Engineer: The target is a bacterial carrier domain-containing protein: MTEILLKIINEILDRNGKESLQTLDVQLSLRNDLGFDSLDLAVLTVKIEDQFGIDIFQNGIVDKVYEIINVVSRSE

The starting antibody Fv, with heavy (HC) and light (LC) chains each numbered sequentially, is: VH: QVQLVQSGAEVKETGESLNISCKVSGNDVYGYTISWVRQMPGNGLEWMGRIDFEDLKTNYRPSFQGHVTISADKSTSTAYLQWRSLKASDTAMYYCARGTLIITPNSGTVLIIDIWGQGTMVTVSS VL: EIVMTQSPLTLPVTPGAPASISCRSSQSVVNDDGINLLDWYLQKPGQSPQLLIYLASLRFSGVPDRFSGSGSGTDFTLKISRVEAEDVGVYYCMQDLKLADFGQGTRLEIK

Folding the sequences together gives this model.
């Protein structure tokens, strides 16, 4: 699960012209630290749903990487 | 940005109790640990133990187990290091340090200690 | 408990010269996922320690690229390609499998 999440985040960063991460700190903010805008978050939602079959925003606001992990882990 | 702010310096006598604190401030609310690290005068760093802020479980280096107590208050985001009865050999600088989870390319997660408090100097006279 | 042994303990360096610090562990610091749980810290005079290198070879945010880490298993090296005056301090390796253990420290000095 975590390897797939890092890959997805790096795909979005690459699309934005930013360097790939070698590791992903679970405390990072998608918006403030990774610089994801609304389109990036939509792309993230689609990629997560494609891989894990869940909508990470279904039950509230998600911004921290660990919040994604928590949502995905509960579904598995 | 996350900061660890420790309580001020202490001058105590042998046999007294002491509680020093480490407050975590910033946007970090979950998924971390606090370690306590001792540095005796003129010496290197010595890891004492840690507390997981999620479940409040502690791990101690055996040499410190029973001599100090590590605890935390989730509601104030504050970790504590406590002595019931100080010894002269407890004279040292004490640091708290945050452990954060990172995701590695191998689908692993590991803790790394990335942020340190400013230190609390404790002087124990006999 | 894993004994972490650094060498040298004191390292006098001419400004602009390279520096190399060795850290050896009494047993493997590789976890079940094959990750080297070996980190490097710098404690500058009068300051708290700061993270330089984590997981043997990854530079922490804001750390200059003249710092690099290498090694695996039980044998690790921190290198500074060109030592600057601001690099003065004590360098520690640390393993963190279950209980953390620091090396005894290497004091880097400008001569």
């Amino acid at each position: 699960m975590t390897e797939i999440l890092l890959k997805i985040i790096n795909e979005i960063l690459d699309r934005n012209g930013k360097e790939s991460l070698q590791t992903l700190d679970v405390q990072l903010s998608l918006r403030n630290d990774l610089g994801f805008d609304s389109l990036d978050l939509a792309v993230l939602t689609v990629k997560i749903e494609d891989q894990f079959g869940i909508d990470i925003f279904q039950n509230g606001i998600v911004d921290k990487v660990y919040e994604i992990i928590n949502v995905v882990s509960r579904s598995e | 940005q996350v900061q660890l702010v420790q309580s001020g310096a202490e001058v105590k006598e042998t046999g007294e109790s002491l509680n020093i604190s480490c407050k975590v401030s910033g946007n970090d609310v979950y998924g971390y640990t606090i370690s306590w690290v001792r540095q005796m005068p003129g010496n290197g760093l010595e890891w004492m133990g840690r507390i997981d802020f999620e479940d409040l479980k502690t791990n101690y280096r055996p040499s410190f187990q029973g001599h100090v107590t590590i605890s935390a208050d989730k509601s104030t985001s504050t970790a504590y290091l406590q002595w019931r009865s100080l010894k002269a050999s407890d004279t040292a600088m004490y640091y708290c340090a945050r452990g954060t989870l990172i995701i590695t390319p191998n689908s692993g997660t590991v803790l790394i200690i990335d942020i340190w408090g400013q230190g609390t100097m404790v002087t124990v006279s006999s | 408990e894993i004994v972490m042994t650094q060498s040298p303990l004191t390292l006098p360096v001419t400004p602009g010269a390279p520096a190399s610090i060795s850290c050896r562990s009494s047993q493997s610091v590789v976890n079940d996922d094959g990750i080297n749980l070996l980190d490097w810290y710098l404690q500058k005079p009068g300051q708290s320690p700061q993270l330089l290198i984590y997981l043997a070879s990854l530079r922490f945010s804001g750390v200059p690229d003249r710092f690099s880490g290498s090694g695996s298993g039980t044998d690790f090296t921190l290198k500074i390609s060109r030592v600057e005056a601001e690099d003065v301090g004590v360098y520690y390796c640390m393993q963190d499998l279950k209980l953390a253990d620091f090396g005894q420290g290497t004091r880097l000095e400008i001569k």

Analyst: All structures and binding changes here are computed predictions, not measurements.

Engineer: Would you expect HC T to K at position 100, HC S to G at 107 and LC I to N at 35 to help engagement?

Analyst: Yes, they should, and this mutant becomes the reference. A confident pose appears where there was none. HC K100 forms a salt bridge with target D25, and HC G107 hydrogen-bonds through its backbone to target T2. LC N35 makes no lasting contact. Charge pairing plausibly helps, though no mutation is isolated.

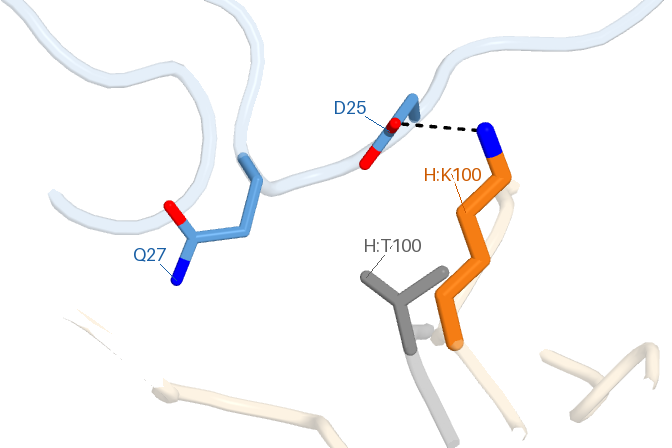
HC T100K near target D25 and Q27, with the old side chain gray, the new orange and target residues blue. Dashes in these pictures mark polar contacts in a single prediction; the text counts only contacts that most of the models share.

Engineer: Is binding enhanced by HC L to N at 101, I to E at 103 and G to D at 107?

Analyst: No, predicted binding is greatly diminished, with no reliable pose. In the reference, HC L101 and I103 pair backbones with target V26 and L24, and I103 nestles among target T2, L24, V26 and I69. Polar replacements probably suit this greasy patch poorly.

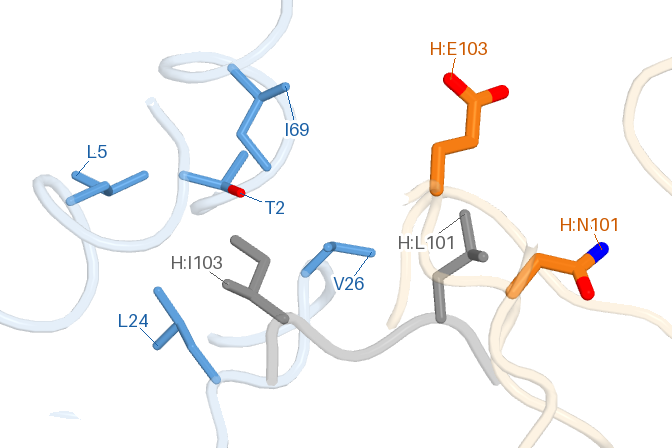
HC I103E and L101N, overlaid on the earlier pose, near target L24, V26 and I69.

Engineer: Does binding rise after HC D to Y at 28 and P to A at 105?

Analyst: No, it is predicted to fall, and the pose becomes uncertain. HC D28 hydrogen-bonds to target Q27 and Y66 and pairs with target K64, a salt bridge tyrosine cannot make. HC P105 only grazes the target, so losing the acid seems the likelier cause.

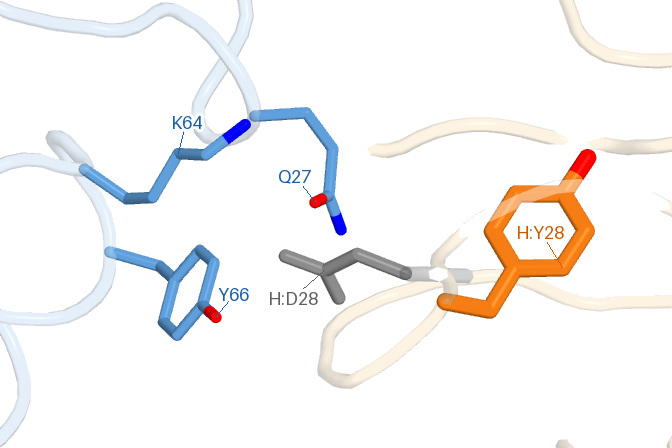
HC D28Y near target Q27, K64 and Y66.

Engineer: Should HC G to P at 107 alone help?

Analyst: No, it should hinder engagement severely, leaving no dependable pose. The glycine's backbone bonds to target T2. Proline lacks an amide hydrogen and restricts the backbone, either of which could disrupt this turn.

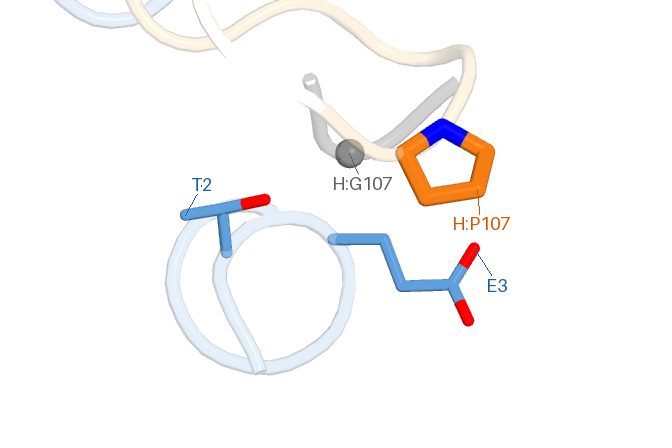
HC G107P near target T2 and E3.

Engineer: Is binding enhanced by HC K to T at 100, I to Y at 102 and G to S at 107?

Analyst: No, modelled binding is sharply diminished, and the pose dissolves. Two mutations restore starting residues, giving up the lysine's salt bridge with target D25. The other puts a bulky ring where HC I102 lies against target T23 and D25. Their effects cannot be separated.

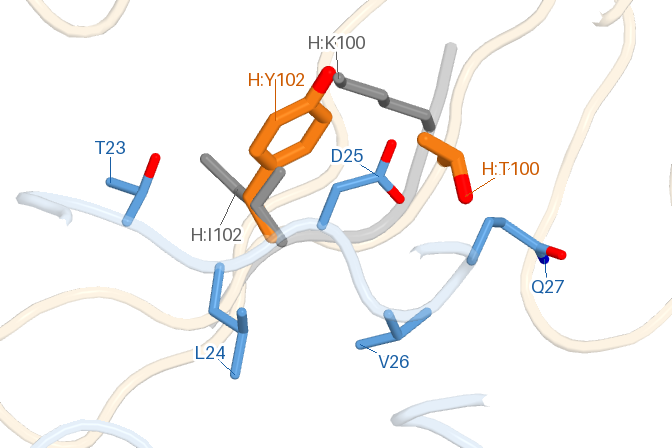
HC I102Y and K100T near target T23, D25 and Q27.

Engineer: Does binding rise after HC N to F at 106?

Analyst: Yes, it rises in the prediction, giving a new reference. Either residue merely brushes target E3. Nearby, HC P105 settles against target L6, while HC I102 loses contact with target D25. The benefit may come indirectly, through loop shape.

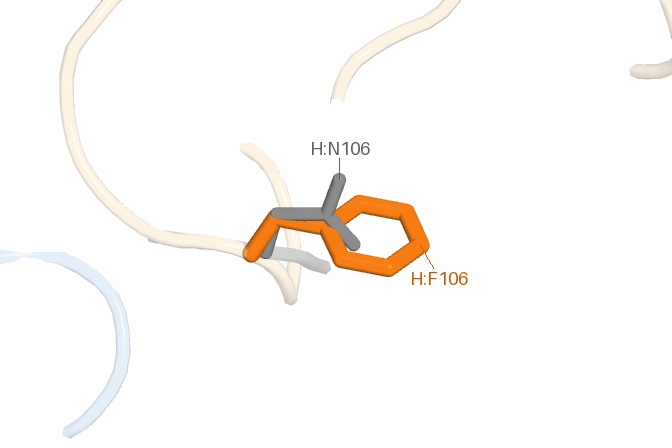
HC N106F, with no target residue close enough to draw.

Engineer: Would you expect HC L to R at 101 and P to V at 105 to help?

Analyst: Yes, they should, and both carry forward. HC V105 gains a backbone hydrogen bond with target Q22, plausibly using the amide hydrogen proline lacks. HC I102, I103 and T104 add contacts with target L24, L6 and T23, respectively. HC R101 keeps the backbone bond to target V26 but loses the packing there, and HC D28 loses its salt bridge and two hydrogen bonds.

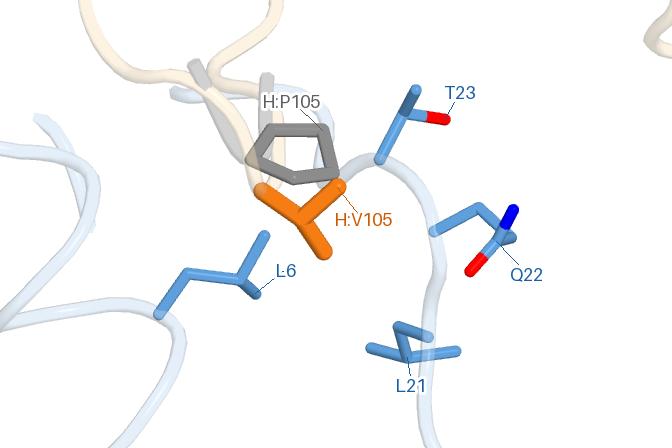
HC P105V near target L6, Q22 and T23.

Engineer: Is binding enhanced by HC R to L at 101 and I to L at 102?

Analyst: Yes, predicted binding is enhanced, making this the reference. HC L101 again rests on target V26, and HC L102 reaches target D25 as well as T23 and L24. HC D28 recovers hydrogen bonds to target Q27 and Y66. The previous gain may therefore have come despite the arginine.

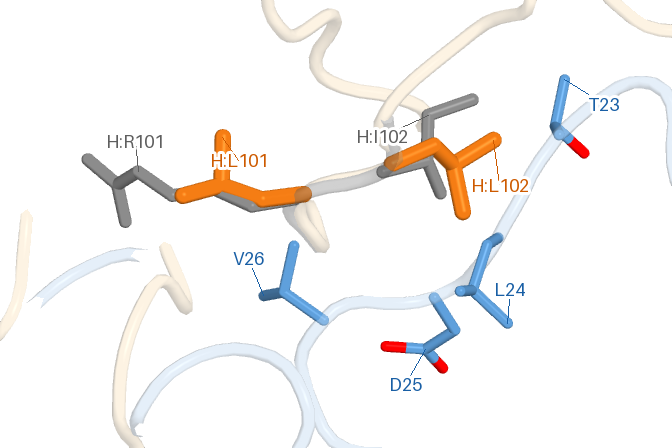
HC I102L and R101L near target T23, L24, D25 and V26.

Engineer: Does binding rise after HC D to E at 28, HC G to K at 108 and LC L to A at 58?

Analyst: No, computed binding falls steeply, with no trustworthy pose. Glutamate keeps the charge but may overreach the site at target Q27, K64 and Y66. Lysine could strain the turn where HC G108 bonds to target T2, and alanine trims the LC side chain touching target Q22. Any could be responsible.

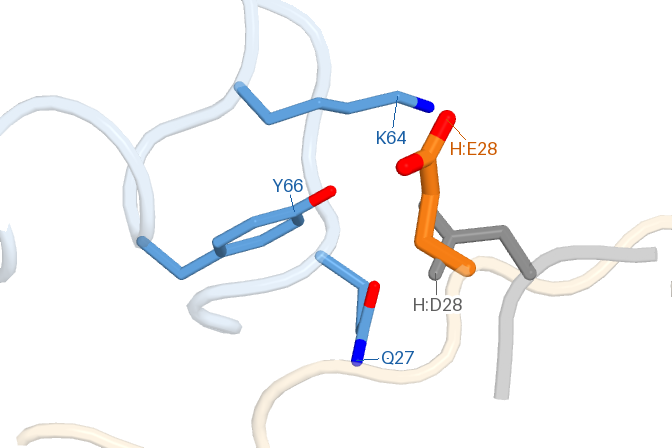
HC D28E near target Q27, K64 and Y66.

Engineer: Should HC D to P at 28 and L to F at 102 help?

Analyst: No, they should hinder engagement badly. HC F102 touches the same target residues as leucine, but HC P28 holds none of the aspartate's contacts, and HC Y30 loses its hydrogen bond to target N70. That points toward position 28 without clearing the phenylalanine.

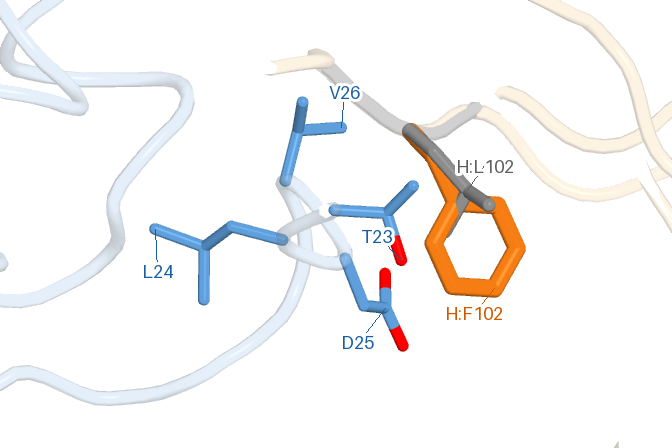
HC L102F near target T23, L24 and D25.

Engineer: Is binding enhanced by HC L to V at 101 and G to E at 108?

Analyst: No, it is predicted to be much diminished. HC V101 retains both contacts with target V26. HC E108 loses the backbone bond to target T2, although HC G107 picks one up. HC D28 loses its backbone bond to target Q27, and HC T104 leaves target T23. These modest shifts hardly explain so large a drop.

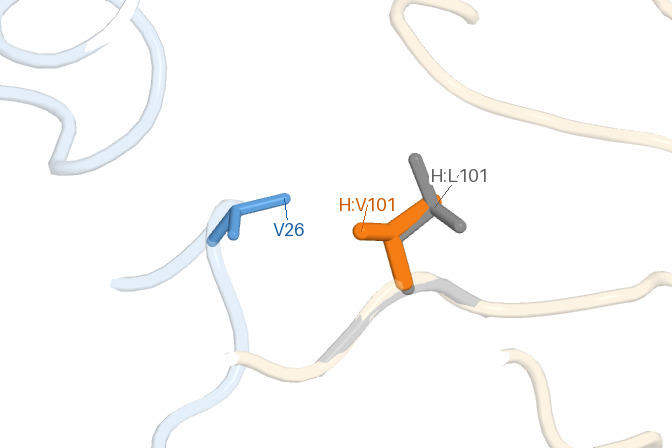
HC L101V beside target V26.

Engineer: Does binding rise after HC K to T at 100, L to Y at 102 and V to A at 105?

Analyst: No, modelled binding falls a long way. HC Y102 and A105 preserve their predecessors' contacts, but HC T100 only skims target D25. HC R98 takes over the salt bridge, while acidic HC D114 comes near that same aspartate, suggesting repulsion. HC D28 also loses a hydrogen bond to target Q27.

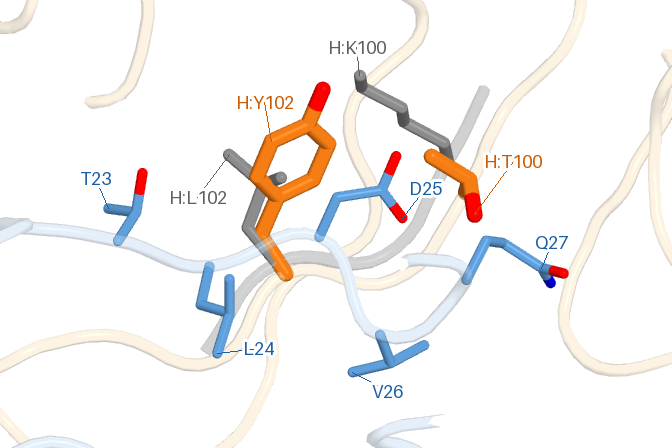
HC L102Y and K100T near target T23, D25 and Q27.

Engineer: Would you expect HC Y to S at 30, Y to N at 32 and G to S at 107 to help?

Analyst: No, engagement should suffer greatly. HC Y30 covers target V26 and Y66 and hydrogen-bonds to target N70, whereas serine keeps only the backbone bond to target Q27. HC N32 loses the ring's contact with Q27, and HC D28 loses its hydrogen bonds. Position 107 remains peripheral, so the missing rings probably matter most.

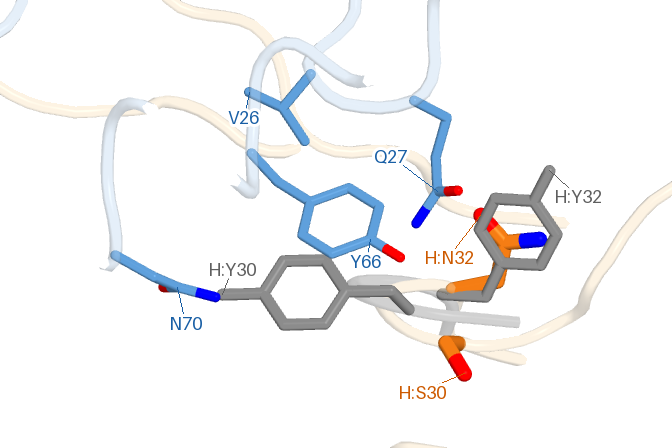
HC Y30S and Y32N near target V26, Q27, Y66 and N70.

Engineer: Is binding enhanced by HC E to Q at 54, F to L at 106 and L to Y at 111?

Analyst: Yes, enhanced in the prediction, so this becomes the reference. HC positions 54 and 111 have no stable target contact before or after, and 106 still just grazes target E3. The contacts leave the gain unexplained.

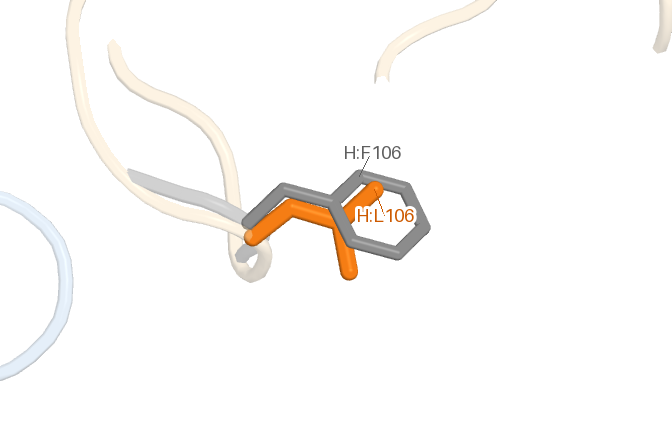
HC F106L, with no target residue near enough to show.

Engineer: Does binding rise after HC Y to N at 30, HC I to M at 103 and LC Y to T at 54?

Analyst: No, predicted binding falls heavily. HC M103 touches more of the hydrophobic patch, adding target L5, V26 and I69. However, HC N30 loses the tyrosine's side-chain contacts, LC T54 loses the hydrogen bond and packing at target T23, and HC D28 detaches from its partners at target Q27 and K64. Those losses could mask any benefit from methionine.

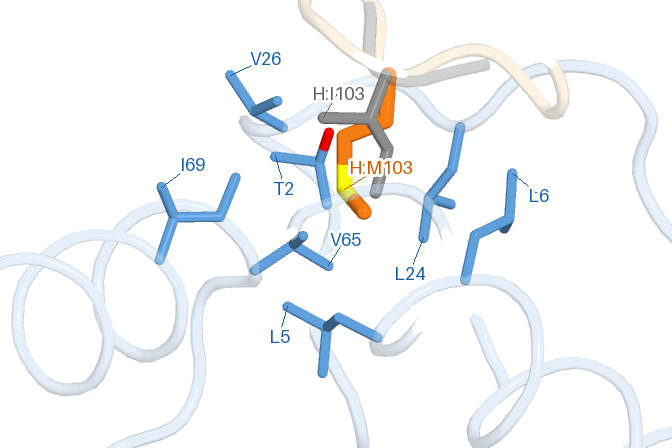
HC I103M near target L5, L6, L24, V26 and I69.

Engineer: Which design is best overall, and what does this target want?

Analyst: The mutant that adds HC Q54, L106 and Y111 is best, with a confident interface and far better predicted binding than the start: VH: QVQLVQSGAEVKETGESLNISCKVSGNDVYGYTISWVRQMPGNGLEWMGRIDFQDLKTNYRPSFQGHVTISADKSTSTAYLQWRSLKASDTAMYYCARGKLLITVLGGTVYIIDIWGQGTMVTVSS VL: EIVMTQSPLTLPVTPGAPASISCRSSQSVVNDDGNNLLDWYLQKPGQSPQLLIYLASLRFSGVPDRFSGSGSGTDFTLKISRVEAEDVGVYYCMQDLKLADFGQGTRLEIK

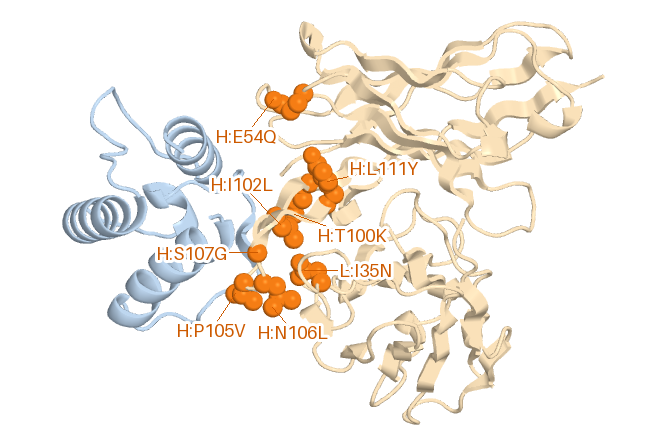
The final complex, with the target pale blue, the binder pale orange and side chains differing from the start as orange spheres.

Analyst: The predictions favor an HC loop that pairs backbones with target Q22, L24 and V26, through hydrophobic V105, I103 and L101. Alongside, HC L102 lies across target T23 to D25, positive HC K100 meets target D25, and HC G108 bonds to target T2.

They also favor a short acid at HC 28 for target Q27, K64 and Y66, and tyrosines at HC 30 and 32. LC Y54 and L58 support target T23 and Q22.

They disfavor proline at HC 107. With less certainty, since these mutations come in groups, they argue against replacing HC D28, K100 or either glycine at 107 and 108, shrinking the contacting tyrosines, placing a ring at HC 102, or putting an acid at HC 103.